Designing a nanobody against a Bailinhaonella thermotolerans pyrophosphatase

Our target is this pyrophosphatase sequence: MDVRTAQKLVMENKHAKGFNVTDVPLEVCLLQGEIAEFFTAWRTSEGDAAEELADVALYVLGLAGILNIDLAEQMEQKISKNAARVYERGANGVMYKTTPEQTSAEH

Our starting binder is this nanobody: QVQLVESGGGLVQAGGSLRLSCAASGSISRFRVMGWYRQAPGKQRELVAAIQRGGITYYADSVKGRFTISRDNAKNTVYLQMNSLKPGDTAVYYCNLVPGPYEDEESYWGQGTQVTVSS

The site is mostly helical. Numbering sequentially along each chain, the target offers a nonpolar patch at Pro25, Leu26, Cys29 and Leu30, acidic groups at Glu34 and Glu37, and more packing surface at Leu58 and Tyr59. The binder covers the patch with Val33, Leu47, Tyr58 and Val98, meets the acids with Arg32 and Arg53, and reaches the last surface with its CDR3 loop. Every structure and binding outcome here is predicted by computation rather than measured.

1. We begin with glutamine 52 to leucine, tyrosine 58 to tryptophan, glycine 100 to tyrosine and tyrosine 102 to leucine. Gln52 hydrogen-bonds to target Cys29, Gln32 and Gly33, Tyr58 covers target Pro25 and Cys29, Gly100 grazes target Tyr59, and Tyr102 meets target Leu58. Predicted binding goes down. No reliable pose emerges, so lost hydrogen bonds are only one possible cause.

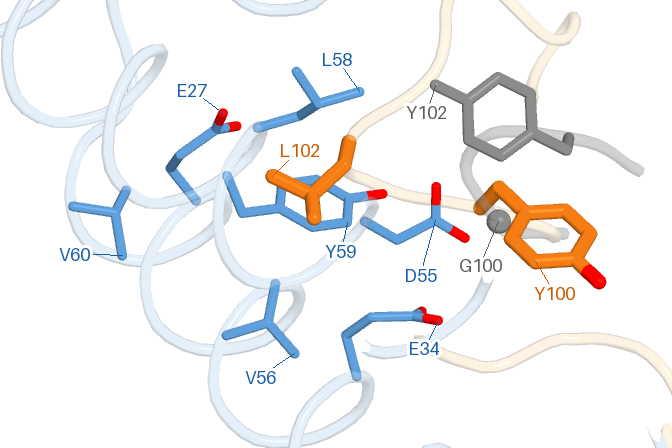
Tyrosine 102 to leucine and glycine 100 to tyrosine are overlaid on the earlier pose near target Leu58 and Tyr59, with old side chains gray, new ones orange and target residues blue. Only one of the repeated predictions is pictured each time, with dashes for its possible hydrogen bonds; the description keeps to bonds found in a majority of the models.

2. Next is proline 101 to tyrosine, in CDR3, where the proline rests against target Asp55 and Tyr59. The modelled interface is plausibly more stable, and this becomes the running best. Tyr101 hydrogen-bonds to target Lys14 and Glu27, lies against Phe19, Glu27, Leu30 and Tyr59, and bonds to Tyr59 through its backbone. A ring with a polar tip probably suits this mixed surface.

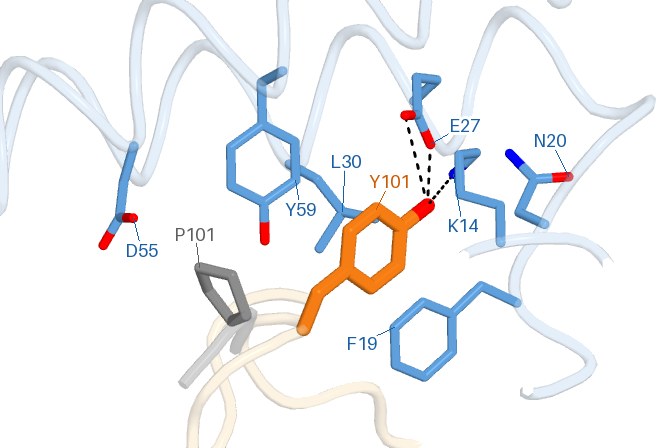
Proline 101 to tyrosine is shown with target Lys14, Phe19, Glu27 and Tyr59.

3. Glycine 54 to aspartate changes a CDR2 position with no lasting target contact. What it produces is unaltered predicted binding, and we keep glycine. The aspartate only brushes target Ala36, apparently too peripheral to matter.

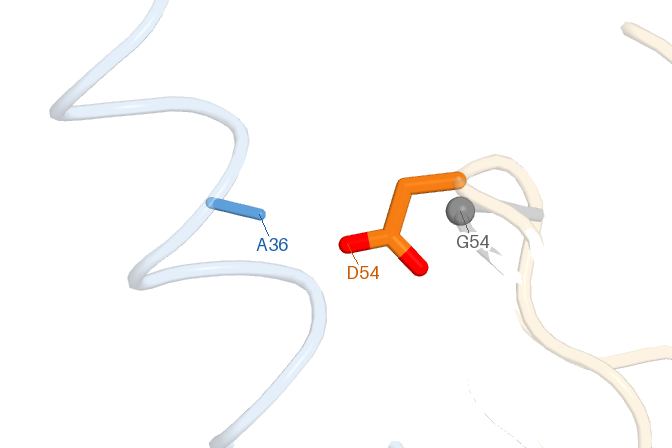
Glycine 54 to aspartate is shown beside target Ala36.

4. Now take arginine 32 to glycine, valine 33 to leucine and glutamine 52 to serine. In CDR1, Arg32 forms a salt bridge with target Glu34, and Val33 covers target Leu26, Cys29 and Leu30. Gln52 bonds to the same helix. Here the combination sharply lowers predicted binding. The pose is uncertain, but shortening two polar side chains may remove their anchoring contacts.

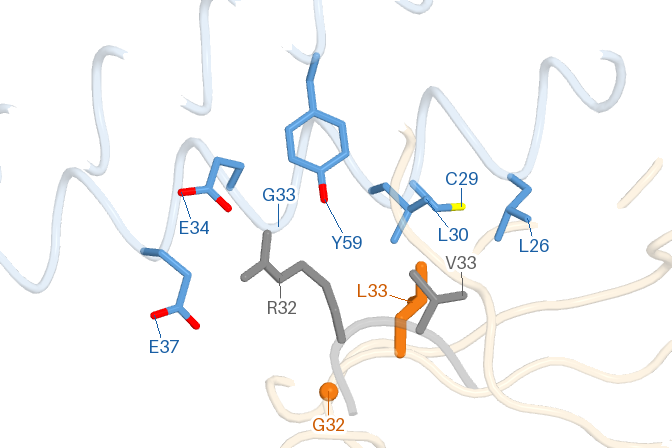
Valine 33 to leucine and arginine 32 to glycine are overlaid on the earlier pose near target Leu30 and Glu34.

5. This mutant combines alanine 50 to aspartate, tyrosine 58 to glutamate and tyrosine 101 to aspartate. Ala50 grazes target Cys29, Tyr58 covers the nonpolar patch, and Tyr101 bonds to target Lys14 and Glu27. Against the target, we get a large loss in computed affinity. There is no dependable pose, though added acids would plausibly suit neither nonpolar surface nor target Glu27.

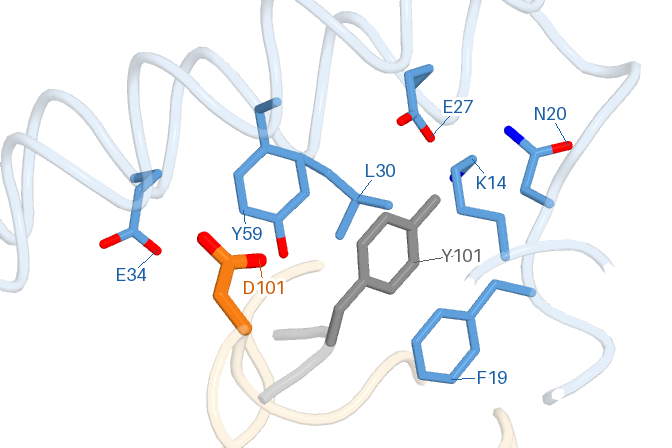
Tyrosine 101 to aspartate is overlaid on the earlier pose near target Lys14 and Glu27.

6. Consider alanine 50 to proline, valine 98 to isoleucine and tyrosine 101 to tryptophan. Ala50 lies near target Cys29, while Val98 and Tyr101 both touch target Leu30. Predicted binding goes down steeply, and the binder's placement is unclear. Proline may distort its strand, or the larger side chains may crowd the interface.

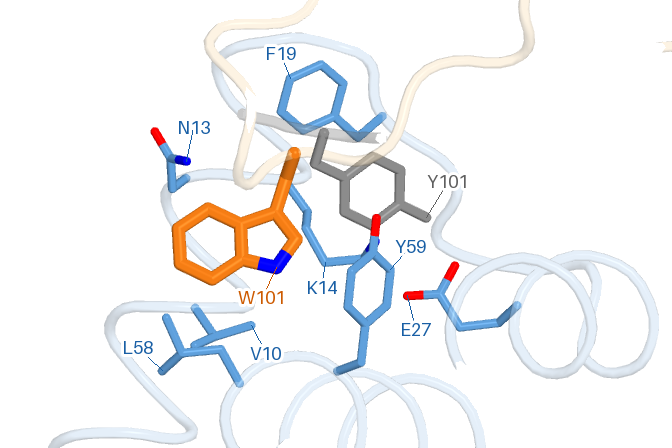
Tyrosine 101 to tryptophan is shown with target Lys14, Phe19 and Tyr59.

7. Isoleucine 56 to valine trims a CDR2 residue that just reaches target Gln32. The modelled interface is plausibly as stable as before, so the running best stands. Valine loses that light contact, which probably contributes little.

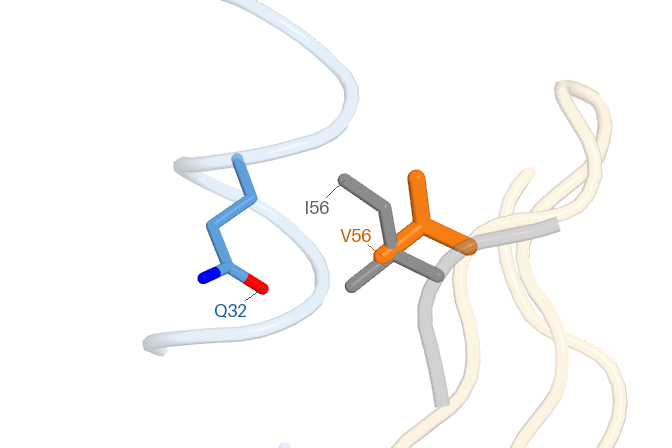
Isoleucine 56 to valine is shown beside target Gln32.

8. We turn to valine 33 to proline, isoleucine 56 to histidine and tyrosine 58 to phenylalanine. Val33 and Tyr58 sit on the nonpolar patch, with Ile56 skimming target Gln32. What this produces is much weaker predicted binding, with no trustworthy pose. Proline could reshape CDR1, but we cannot separate the substitutions.

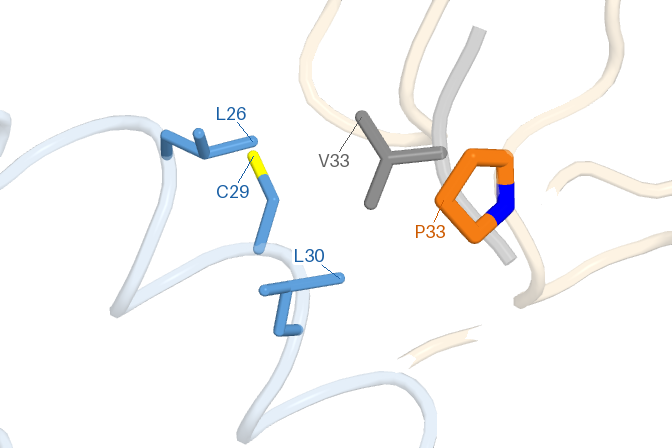
Valine 33 to proline is shown with target Leu26, Cys29 and Leu30.

9. Next come arginine 32 to lysine, isoleucine 56 to glutamine and glutamate 105 to arginine. Arg32 touches target Leu30 and Gly33 and pairs with Glu34, Ile56 grazes target Gln32, and Glu105 has no steady partner. Here the combination raises predicted binding, and all three carry forward. Lys32 forms salt bridges with target Glu34 and Glu37, while Gln56 stays marginal and Arg105 makes no lasting contact. Better charge matching with an acidic site may explain the gain, though no substitution is isolated.

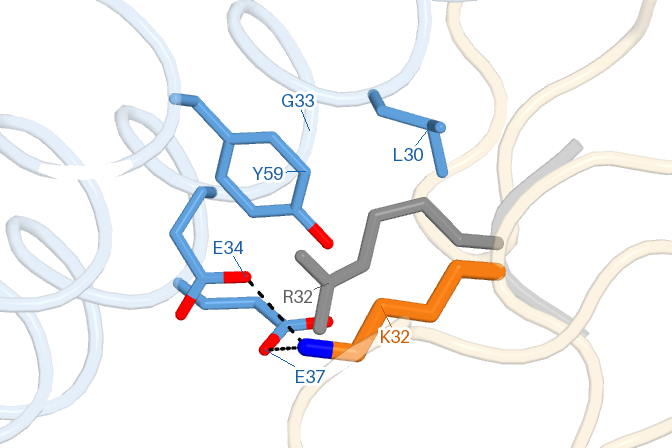
Arginine 32 to lysine is shown with target Glu34 and Glu37.

10. This mutant carries valine 33 to tyrosine, glutamine 52 to threonine, glutamine 56 to threonine and aspartate 104 to tyrosine. Val33 and Gln52 hold the helix around target Cys29, Gln56 brushes target Gln32, and Asp104 has no regular partner. The computed result is a large loss in affinity. Without a reliable pose, crowding at 33 and lost reach at 52 remain guesses.

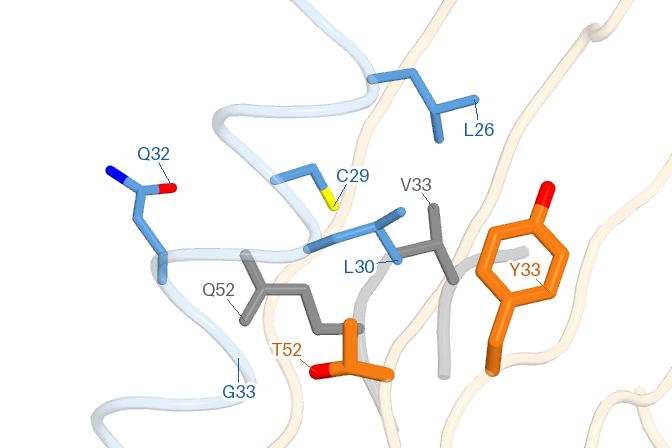
Glutamine 52 to threonine and valine 33 to tyrosine are shown with target Cys29, Leu30 and Gln32.

11. Within CDR3 we have proline 99 to alanine, tyrosine 101 to glycine, tyrosine 102 to isoleucine and glutamate 103 to methionine. Tyr101 touches target Phe19, Glu27, Leu30 and Tyr59, and Tyr102 touches target Asp55, Leu58 and Tyr59. The other two lack steady contacts. Predicted binding goes up, giving a new running best. Ala99 remains unengaged and Gly101 only grazes target Tyr59, but Ile102 nestles against target Leu58 and Tyr59, with a backbone hydrogen bond to the latter. Met103 meets target Val10 and Asn13, its backbone bonding to Asn13 and Lys17. Arg105 now pairs with target Glu27, despite nearing the positive target Lys14, while Lys32 loses its bridge to target Glu37. The loop seems to settle differently, gaining enough as a whole to offset the lost Tyr101 ring.

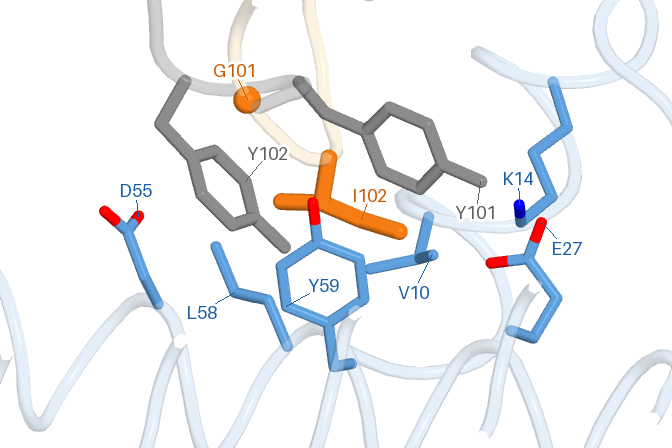
Tyrosine 102 to isoleucine and tyrosine 101 to glycine are shown near target Leu58 and Tyr59, with the old binder overlaid on the new pose.

12. Tyrosine 58 to serine replaces the CDR2 ring lying on target Pro25 and Cys29. The modelled interface is plausibly less stable, and tyrosine stays. Serine scarcely reaches target Cys29, so lost packing is the likely cost.

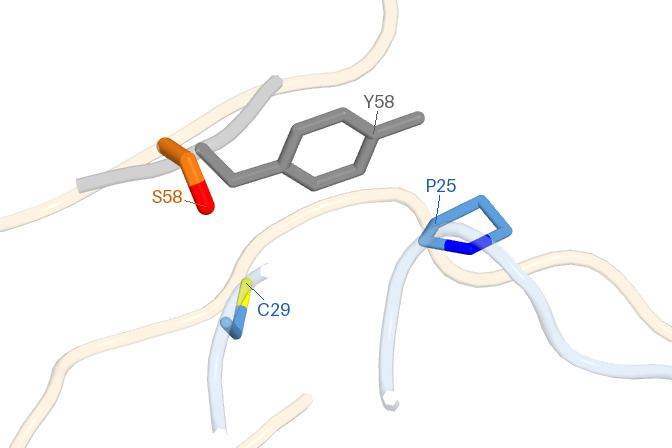
Tyrosine 58 to serine is shown with target Pro25 and Cys29.

13. Valine 33 to leucine, alone, enlarges the residue covering target Leu26, Cys29 and Leu30. What it produces is unaltered predicted binding, so we keep valine. Leucine retains target Cys29 and Leu30. Gln52 gains packing against target Gln32 but loses its bond to Gly33, and Ile102 loses its bond to target Tyr59. Leucine seems tolerated, which points toward the other substitutions in mutant 4.

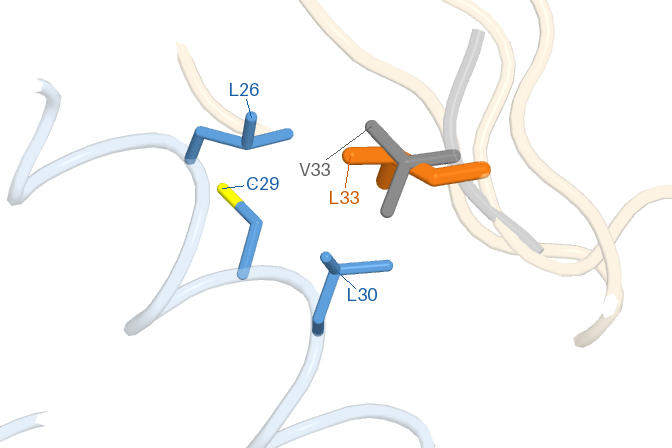
Valine 33 to leucine is shown with target Leu26, Cys29 and Leu30.

14. Glycine 54 to aspartate returns on the current running best, where the glycine still has no steady partner. Here it keeps predicted binding steady and is not retained. Again the aspartate merely skims target Ala36.

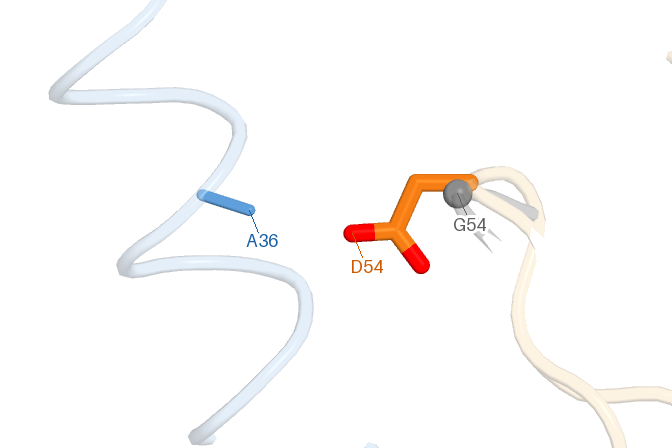
Glycine 54 to aspartate is shown beside target Ala36.

15. Now serine 29 to threonine and serine 107 to threonine accompany valine 33 to leucine. Of these, only Val33 consistently touches the target, at the nonpolar patch. We see essentially no change in computed affinity, and the running best stands. Neither threonine engages the target, and the contacts shift as with leucine alone.

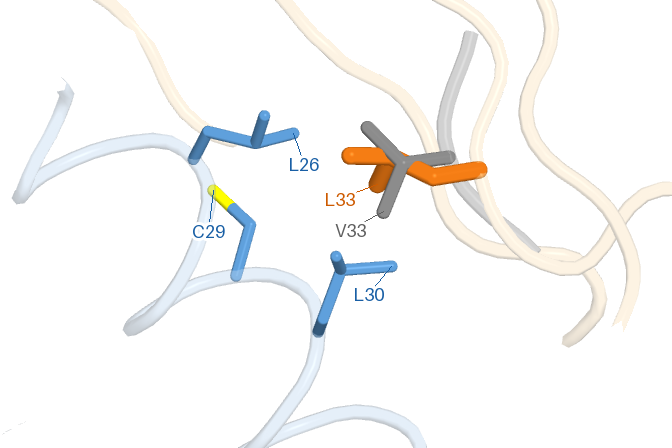
Valine 33 to leucine is shown against target Leu26, Cys29 and Leu30.

16. Take valine 33 to asparagine, tyrosine 58 to tryptophan, glycine 100 to leucine and glycine 101 to leucine. Val33 and Tyr58 cover the patch, and both glycines graze target Tyr59. Predicted binding goes down sharply. No clear pose emerges, but a polar group on the patch or extra bulk in the loop could be responsible.

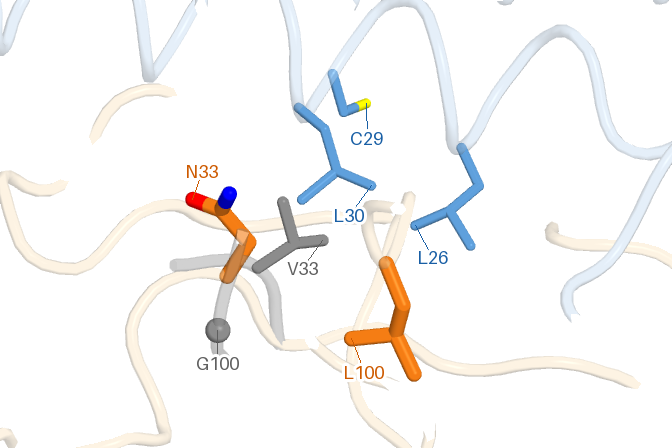
Valine 33 to asparagine and glycine 100 to leucine are overlaid on the earlier pose with target Leu26, Cys29 and Leu30.

The overall best is mutant 11: QVQLVESGGGLVQAGGSLRLSCAASGSISRFKVMGWYRQAPGKQRELVAAIQRGGQTYYADSVKGRFTISRDNAKNTVYLQMNSLKPGDTAVYYCNLVAGGIMDRESYWGQGTQVTVSS

It differs from the start by Lys32, Gln56, Ala99, Gly101, Ile102, Met103 and Arg105. Its predicted binding is far better, with moderate confidence in the modelled interface.

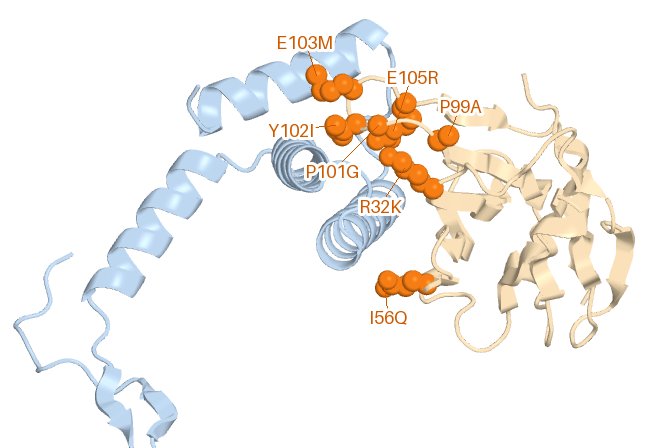
The whole complex shows the target in pale blue and the binder in pale orange, with side chains that differ from the start as orange spheres.

So what does this target want? The predictions favor nonpolar cover for its central patch: valine or leucine at binder position 33 and tyrosine at 58, alongside Leu47 and Val98. Around that core, the favored designs keep Gln52 bonded to the target helix, Tyr37 bonded to target Asp23, and positive side chains at 32 and 53 facing target Glu34 and Glu37. Binder positions 37, 47 and 53 are never varied, so their roles rest on modelled contacts alone.

In CDR3, the predictions favor tyrosine over proline at 101 in the original loop. Better still is the combination of Ala99, Gly101 and hydrophobic Ile102 and Met103, which spans target Leu58, Tyr59 and Val10 while Arg105 meets target Glu27. The substitutions isolated at binder positions 54 and 56 make little difference.

The predictions argue against shrinking Tyr58 to serine. More tentatively, because these substitutions come in groups, they also disfavor replacing Gln52, removing the charge at 32, putting proline, tyrosine or asparagine at 33, and adding acids opposite the target's nonpolar patch or Glu27.